The target is acylphosphatase: MKKRLHVLVHGKVQGVNFRWATYEKALQLDLVGWVKNTPDRKVEAIFEGEEEDLEEMLKFVKAGPPASRVRAVGEEFSEPLNKFRDFVIDY

The starting design is a 93-residue minibinder: QRRLSERDRELVEYFARRMFRSALEYMEERGGYNFDEDDEDNFTFTIDYEEDEDEAWFYVTASNGDIIFRFRFWINLNDDDDDDDDDDDRRRR

Here is the predicted structure of the unmutated complex.
Amino acid sequence: MKKRLHVLVHGKVQGVNFRWATYEKALQLDLVGWVKNTPDRKVEAIFEGEEEDLEEMLKFVKAGPPASRVRAVGEEFSEPLNKFRDFVIDY
Amino acid sequence: QRRLSERDRELVEYFARRMFRSALEYMEERGGYNFDEDDEDNFTFTIDYEEDEDEAWFYVTASNGDIIFRFRFWINLNDDDDDDDDDDDRRRR
Repeated sequence: MKKRLHVLVHGKVQGVNFRWATYEKALQLDLVGWVKNTPDRKVEAIFEGEEEDLEEMLKFVKAGPPASRVRAVGEEFSEPLNKFRDFVIDY
Repeated sequence: QRRLSERDRELVEYFARRMFRSALEYMEERGGYNFDEDDEDNFTFTIDYEEDEDEAWFYVTASNGDIIFRFRFWINLNDDDDDDDDDDDRRRR
């Protein structure tokens, strides 16, 4: 079943390749949406795709890439907008 | 292992507010809703939490009786792999 996942990631998460790693994982999981750095030094993302793939993405985000230190993750599942065609890094 | 702190609770409150605002924008983007400041003030927030050895979860619900948003906040309570009782001597900052 397709869903929408909104995440907000806190920790050592900017300047550690987080957005690129997320982008690559999203492509692997056939997810669409975006990931960005925020002005308050977090990473924020929207993913849409199959619920089980979104759960796998959430596990990936909690682990983070090797240079990161993920201290907290906020998450919300909702119905998809179905307006994304690809996954992009946004700024 | 570290314990939940007041700072963690403040972070959760910050996240909840930030994600609540995004959730309202999402509802407006879907169509059929237009929220103003008075409408936002009608939402009641409730918070529950669970704490384990390695992590804590906060469960936040925001509702105005018609719409319900459910947020989950995961807090990592693990120390670094390098953090034991004497690792400060090995780290230079």

The site lies on the target's β-sheet. The binder's first helix covers target H6, L8 and H10 and extends to L81, while its third strand pairs, backbone to backbone, with target R71, V73 and E75. All structures and binding effects here are computed, not measured.

The starting design is the first reference, and edits carry forward only when they improve on the reference. Round 1 combines A23G and W74T, and predicted binding is reduced. Binder W74 lies against target K62, A72 and V73. Threonine keeps the strand pairing and hydrogen-bonds to K62, but gives up that packing. Glycine at 23 may also loosen the helix.

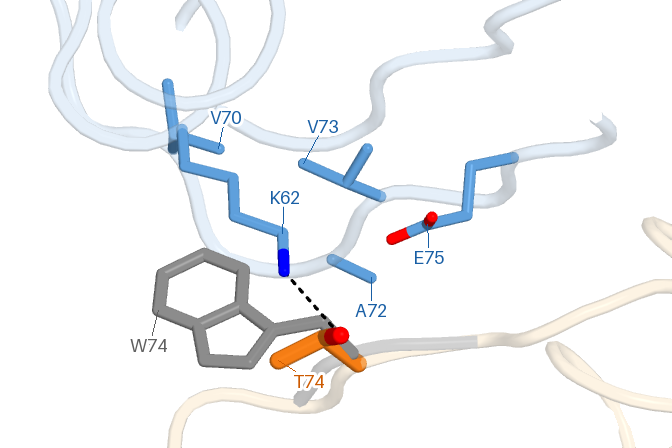
W74T beside target K62, A72 and V73, with the old side chain gray, the new one orange and target residues blue. Only one of the repeated predictions is pictured each time, with dashes for its possible hydrogen bonds; the text counts only contacts that most of the models share.

In round 2, F15G and F73G reduce predicted binding. Binder F15 covers target L8, H10, K42 and G74, and binder F73 also rests on G74. The glycines only graze the sheet, probably leaving nonpolar surface exposed.

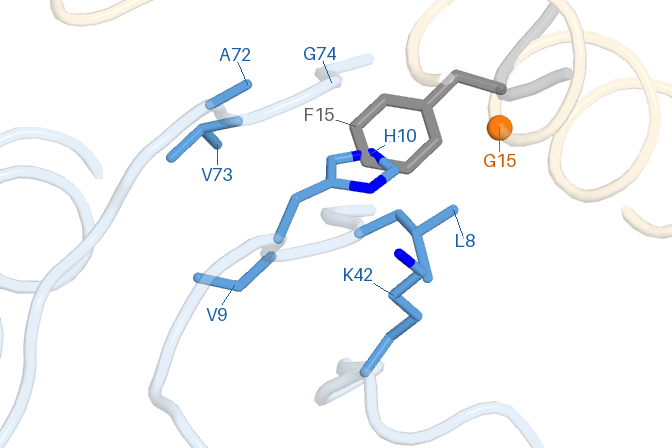
F15G with target L8, H10, K42 and G74.

With R72Y and I75D in round 3, predicted binding is greatly reduced. Tyrosine preserves the contacts with target E75, and position 75 hardly meets the target in either form. Aspartate may instead disturb the binder's strand or core, consistent with binder N76 losing its hydrogen bond to target V70.

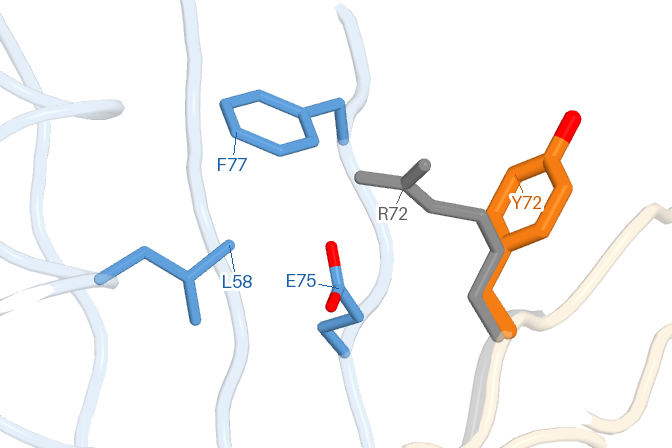
R72Y with target L58, E75 and F77.

Round 4 brings R18V and Y26F, leaving predicted binding essentially unchanged. Valine still touches target L8 but loses the salt bridges to D40 and E44. Phenylalanine keeps target R4 but loses S78, L81 and the hydrogen bond to E79. The contacts do not explain why this costs so little, and neither edit is kept.

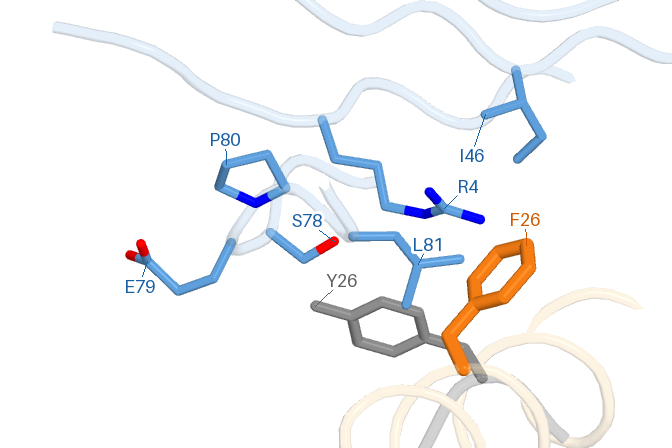
Y26F with target R4, S78, E79 and L81.

L11N and W74Y, in round 5, sharply reduce predicted binding. Asparagine largely withdraws from target H10, while tyrosine holds target K62 and V73 but misses A72. Both edits shed nonpolar contact, so either could be responsible.

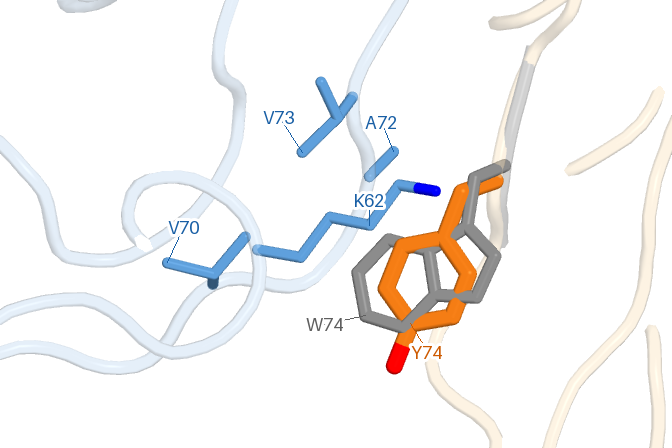
W74Y with target K62, A72 and V73.

Round 6 pairs S22A with D80P, and predicted binding is improved. Binder S22 skims target H6 and E44, alanine skims only H6, and position 80 makes no lasting contact. The gain may be conformational, since alanine favors helices and proline restricts loops. Both edits enter the reference.

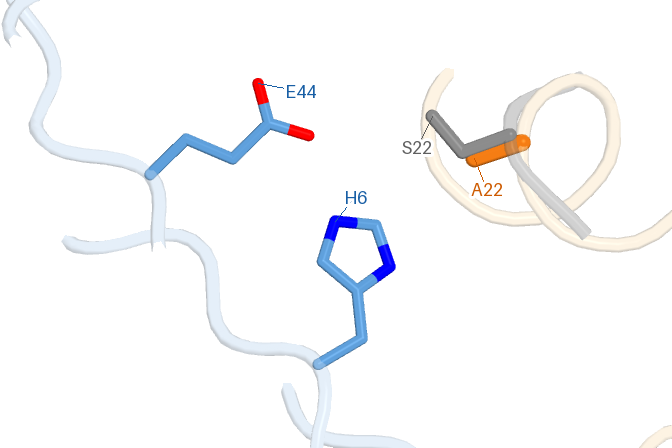
S22A with target H6 and E44.

For W74T and D81P in round 7, predicted binding is reduced. Proline adds a contact with target R71, and threonine touches and hydrogen-bonds to target K62. These gains apparently fail to replace tryptophan's cover of target A72 and V73.

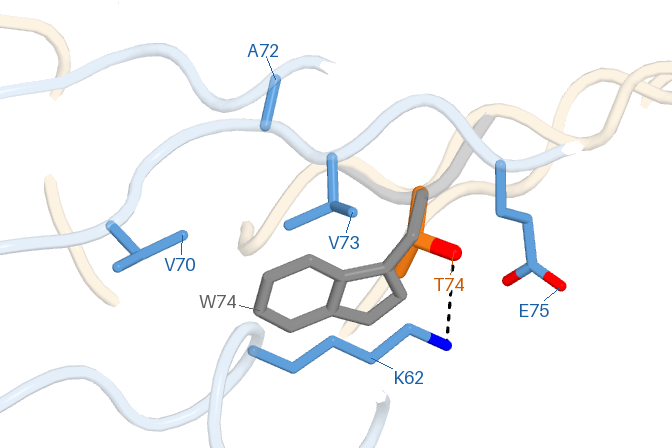
W74T with target K62, A72 and V73.

Round 8 introduces I75E and D83R, which greatly reduce predicted binding. In the reference, binder D83 forms salt bridges with target R69 and R71. Arginine removes them and brings positive charge toward a positive patch. Glutamate, like the earlier aspartate, puts an acid at 75, and binder N76 again loses its bond to target V70.

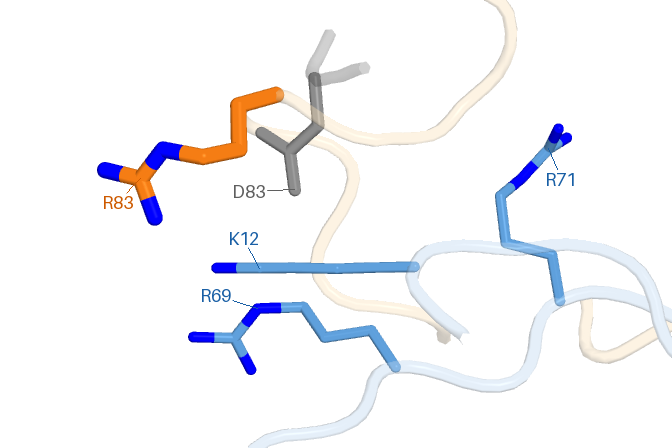
D83R with target K12, R69 and R71.

After A22P and E29D in round 9, predicted binding is reduced. Proline meets target H6 more closely but probably strains the helix. The shorter aspartate retains target L81 and loses the salt bridge that binder E29 makes to K83.

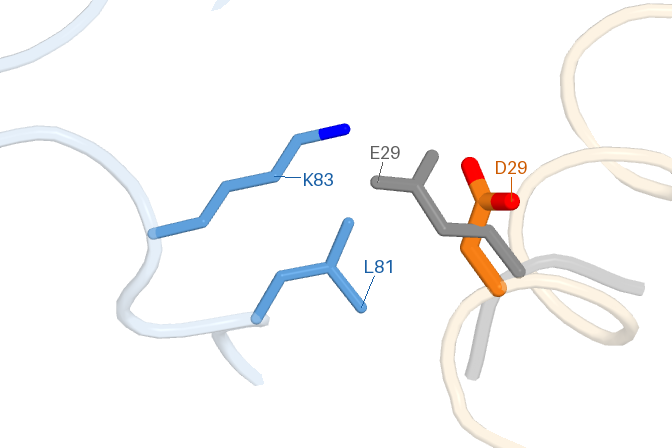
E29D with target L81 and K83.

Round 10 tests F15H and D81K, and predicted binding is strongly reduced. Histidine keeps target L8, H10 and K42 but loses A72. Nearby, binder L11 leaves target H10 and binder R18 loses its salt bridge to E44. Position 81 stays clear of the target, which suggests that a polar ring suits position 15 poorly, although the loop's charge reversal may contribute.

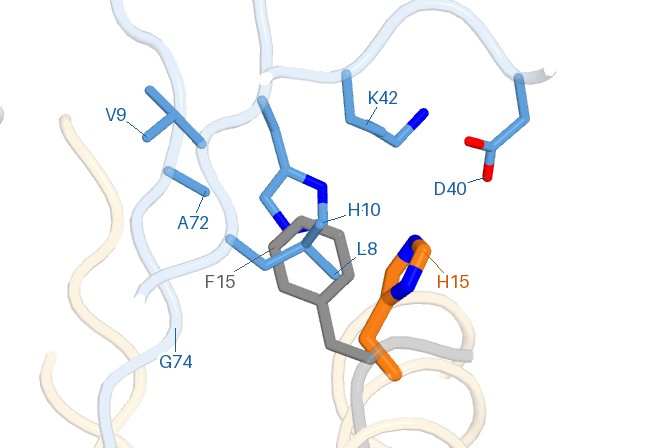
F15H with target L8, H10, K42 and A72.

F71N and D84W bring a large reduction in predicted binding in round 11. Asparagine still meets target E76, but it is smaller and less suited to a strand than phenylalanine. Tryptophan finds no stable partner and removes an acid near target R71. Binder N76 also loses its bond to target V70.

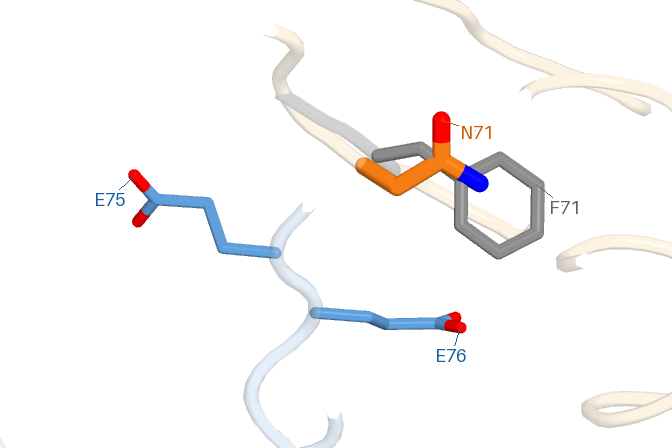
F71N with target E75 and E76.

In round 12, with L11Y and R18H, predicted binding is reduced. Tyrosine keeps target H10 and adds R71, while histidine exchanges the salt bridges to target D40 and E44 for a hydrogen bond to E44. Round 4 tolerates losing those bridges, so the fit of either new ring may matter more.

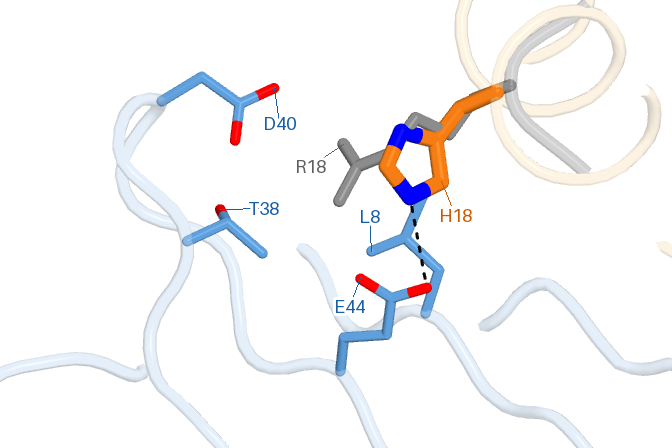
R18H with target L8, D40 and E44.

Round 13 makes L11I and N76W, reducing predicted binding. Isoleucine maintains the contact with target H10. Tryptophan stays paired with target R71 but lacks asparagine's hydrogen bond to the V70 backbone, a plausible source of the loss.

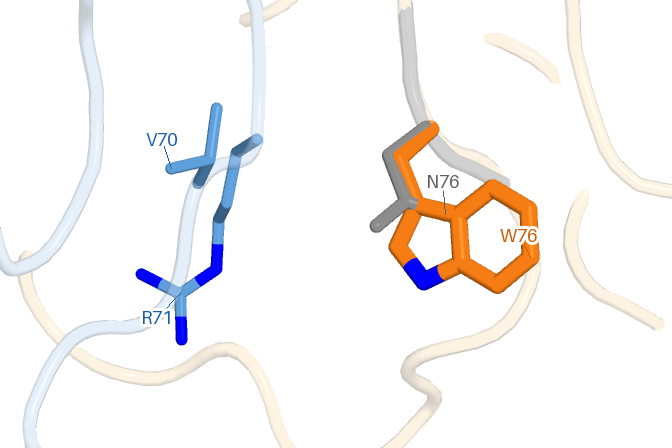
N76W with target V70 and R71.

In round 14, F15L and E25R improve predicted binding. Leucine retains target L8 and K42 while releasing H10 and A72, so a nonpolar side chain seems sufficient here without a ring. Position 25 has no steady partner before or after, though its charge could act at a distance. The contacts cannot apportion the gain, and both edits join the reference.

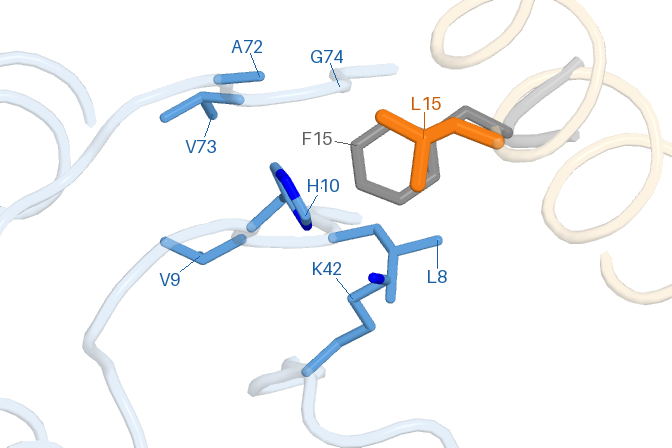
F15L with target L8, H10, K42 and A72.

With N42R and D81P in round 15, predicted binding is about unchanged. Binder position 42 lies away from the interface, and proline gives up only a glancing contact with target R71. The reference stands.

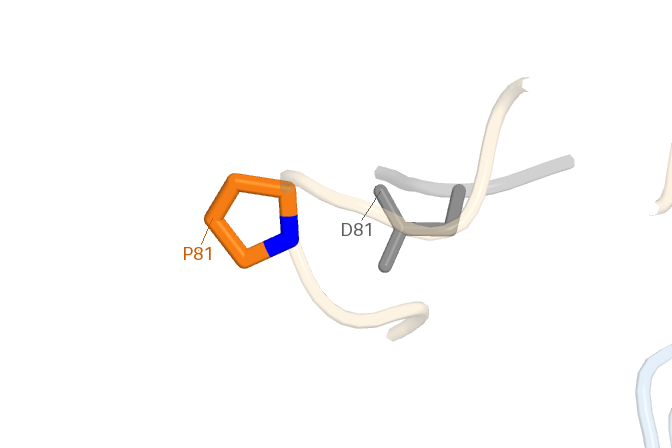
D81P, with the old binder laid onto the new pose and no target residue near enough to draw.

Round 16 couples R2Y with D81P, and predicted binding is reduced. Tyrosine removes a positive charge near target R71, and proline now rests against that residue. Both changes look harmless or helpful, so the contacts leave this result unexplained.

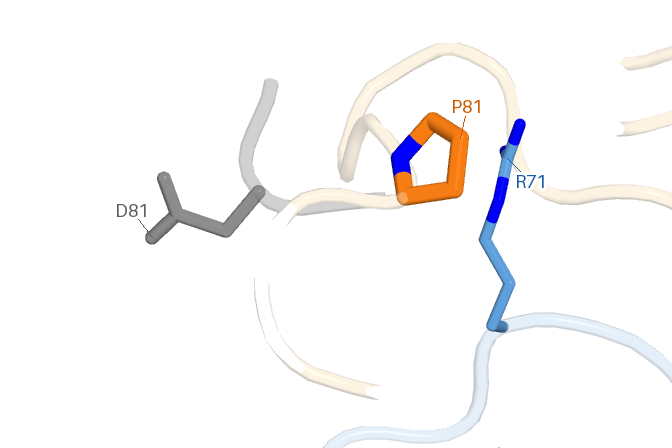
D81P with target R71, the old binder laid onto the new pose.

E29Y and F73L reduce predicted binding in round 17. Tyrosine keeps target L81, but binder R30 loses that contact and binder Y26 leaves target S78. Leucine only brushes target G74, suggesting that a broad ring better reaches a residue with no side chain.

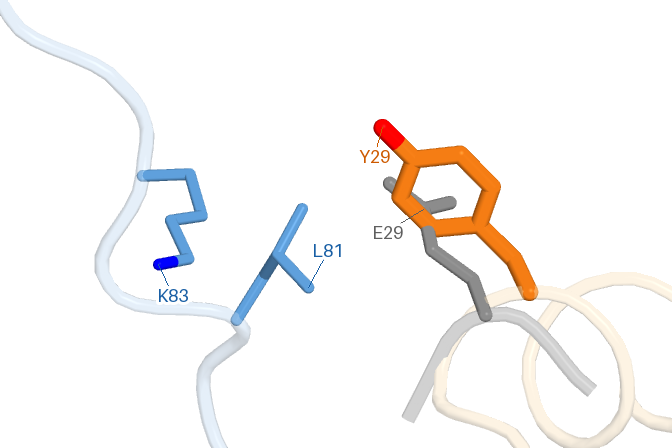
E29Y with target L81 and K83.

Round 18 joins E10R to W74T, and predicted binding is reduced. Binder position 10 makes no lasting contact. Threonine again engages target K62 while uncovering A72 and V73, making it the likelier cause.

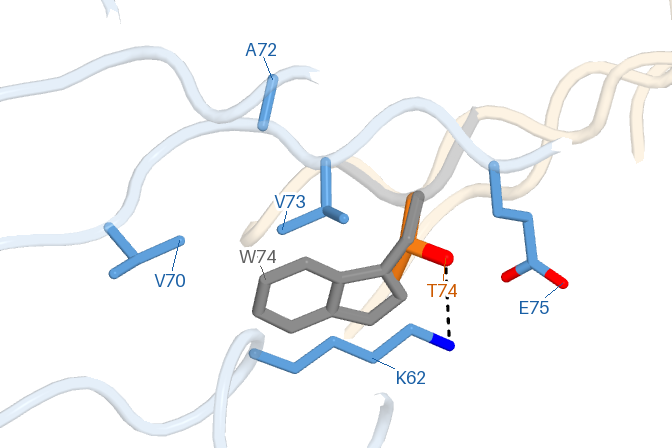
W74T with target K62, A72 and V73.

In round 19, W74T and D79V reduce predicted binding. Valine lies along target R69, V70 and R71 but forfeits a salt bridge to R69, and threonine loses the same packing as before. W74T is never tested alone, yet its repeated losses with different partners point to a need for the large ring.

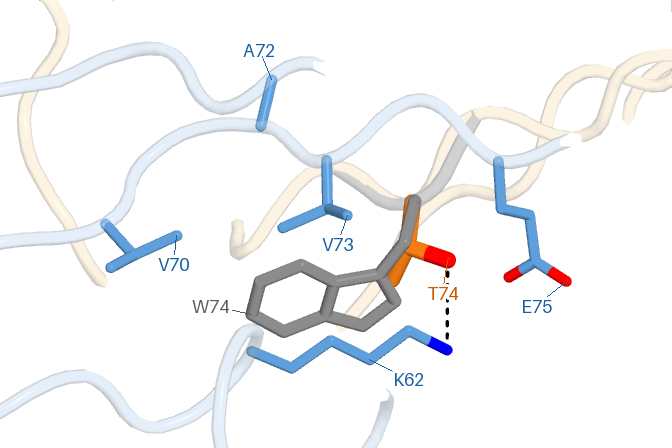
W74T with target K62, V70, A72 and V73.

The best design is the round 14 reference, which carries F15L, S22A, E25R and D80P. Its predicted binding is greatly improved over the start, and its interface is modelled with confidence.

Its sequence is: QRRLSERDRELVEYLARRMFRAALRYMEERGGYNFDEDDEDNFTFTIDYEEDEDEAWFYVTASNGDIIFRFRFWINLNDPDDDDDDDDDRRRR

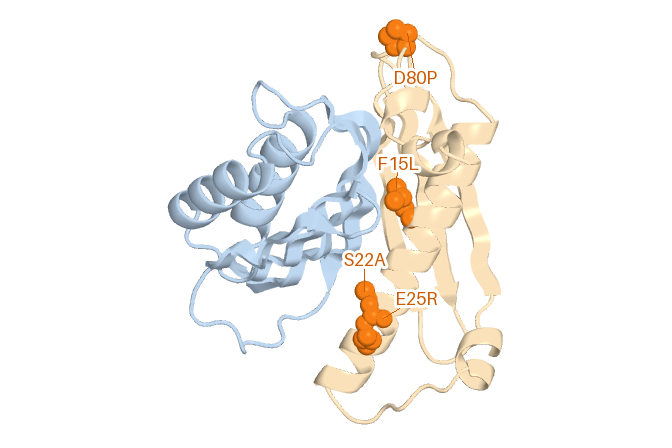
The final complex, with the target pale blue, the binder pale orange and side chains that differ from the start as orange spheres.

For this target, the predictions favor a helix with nonpolar side chains over the sheet, next to a strand paired with its edge. On the helix, binder L11, L15 and M19 cover target H6, L8 and H10. Binder R18 and Y26 add polar contacts, though these appear dispensable. On the strand, the preferred binder residues are tryptophan at 74 against target K62, A72 and V73, phenylalanines at 71 and 73, nonpolar isoleucine at 75, and asparagine at 76 for the target V70 backbone. Acidic residues in the following loop complement target R69 and R71.

Modest changes at or beyond the rim, namely alanine at 22, arginine at 25 and proline at 80, accompany the predicted gains, although none is tested alone. The predictions disfavor designs with glycine or proline within the first helix, polar residues at 11 or 15, smaller side chains at 71, 73 or 74, or an acid at 75.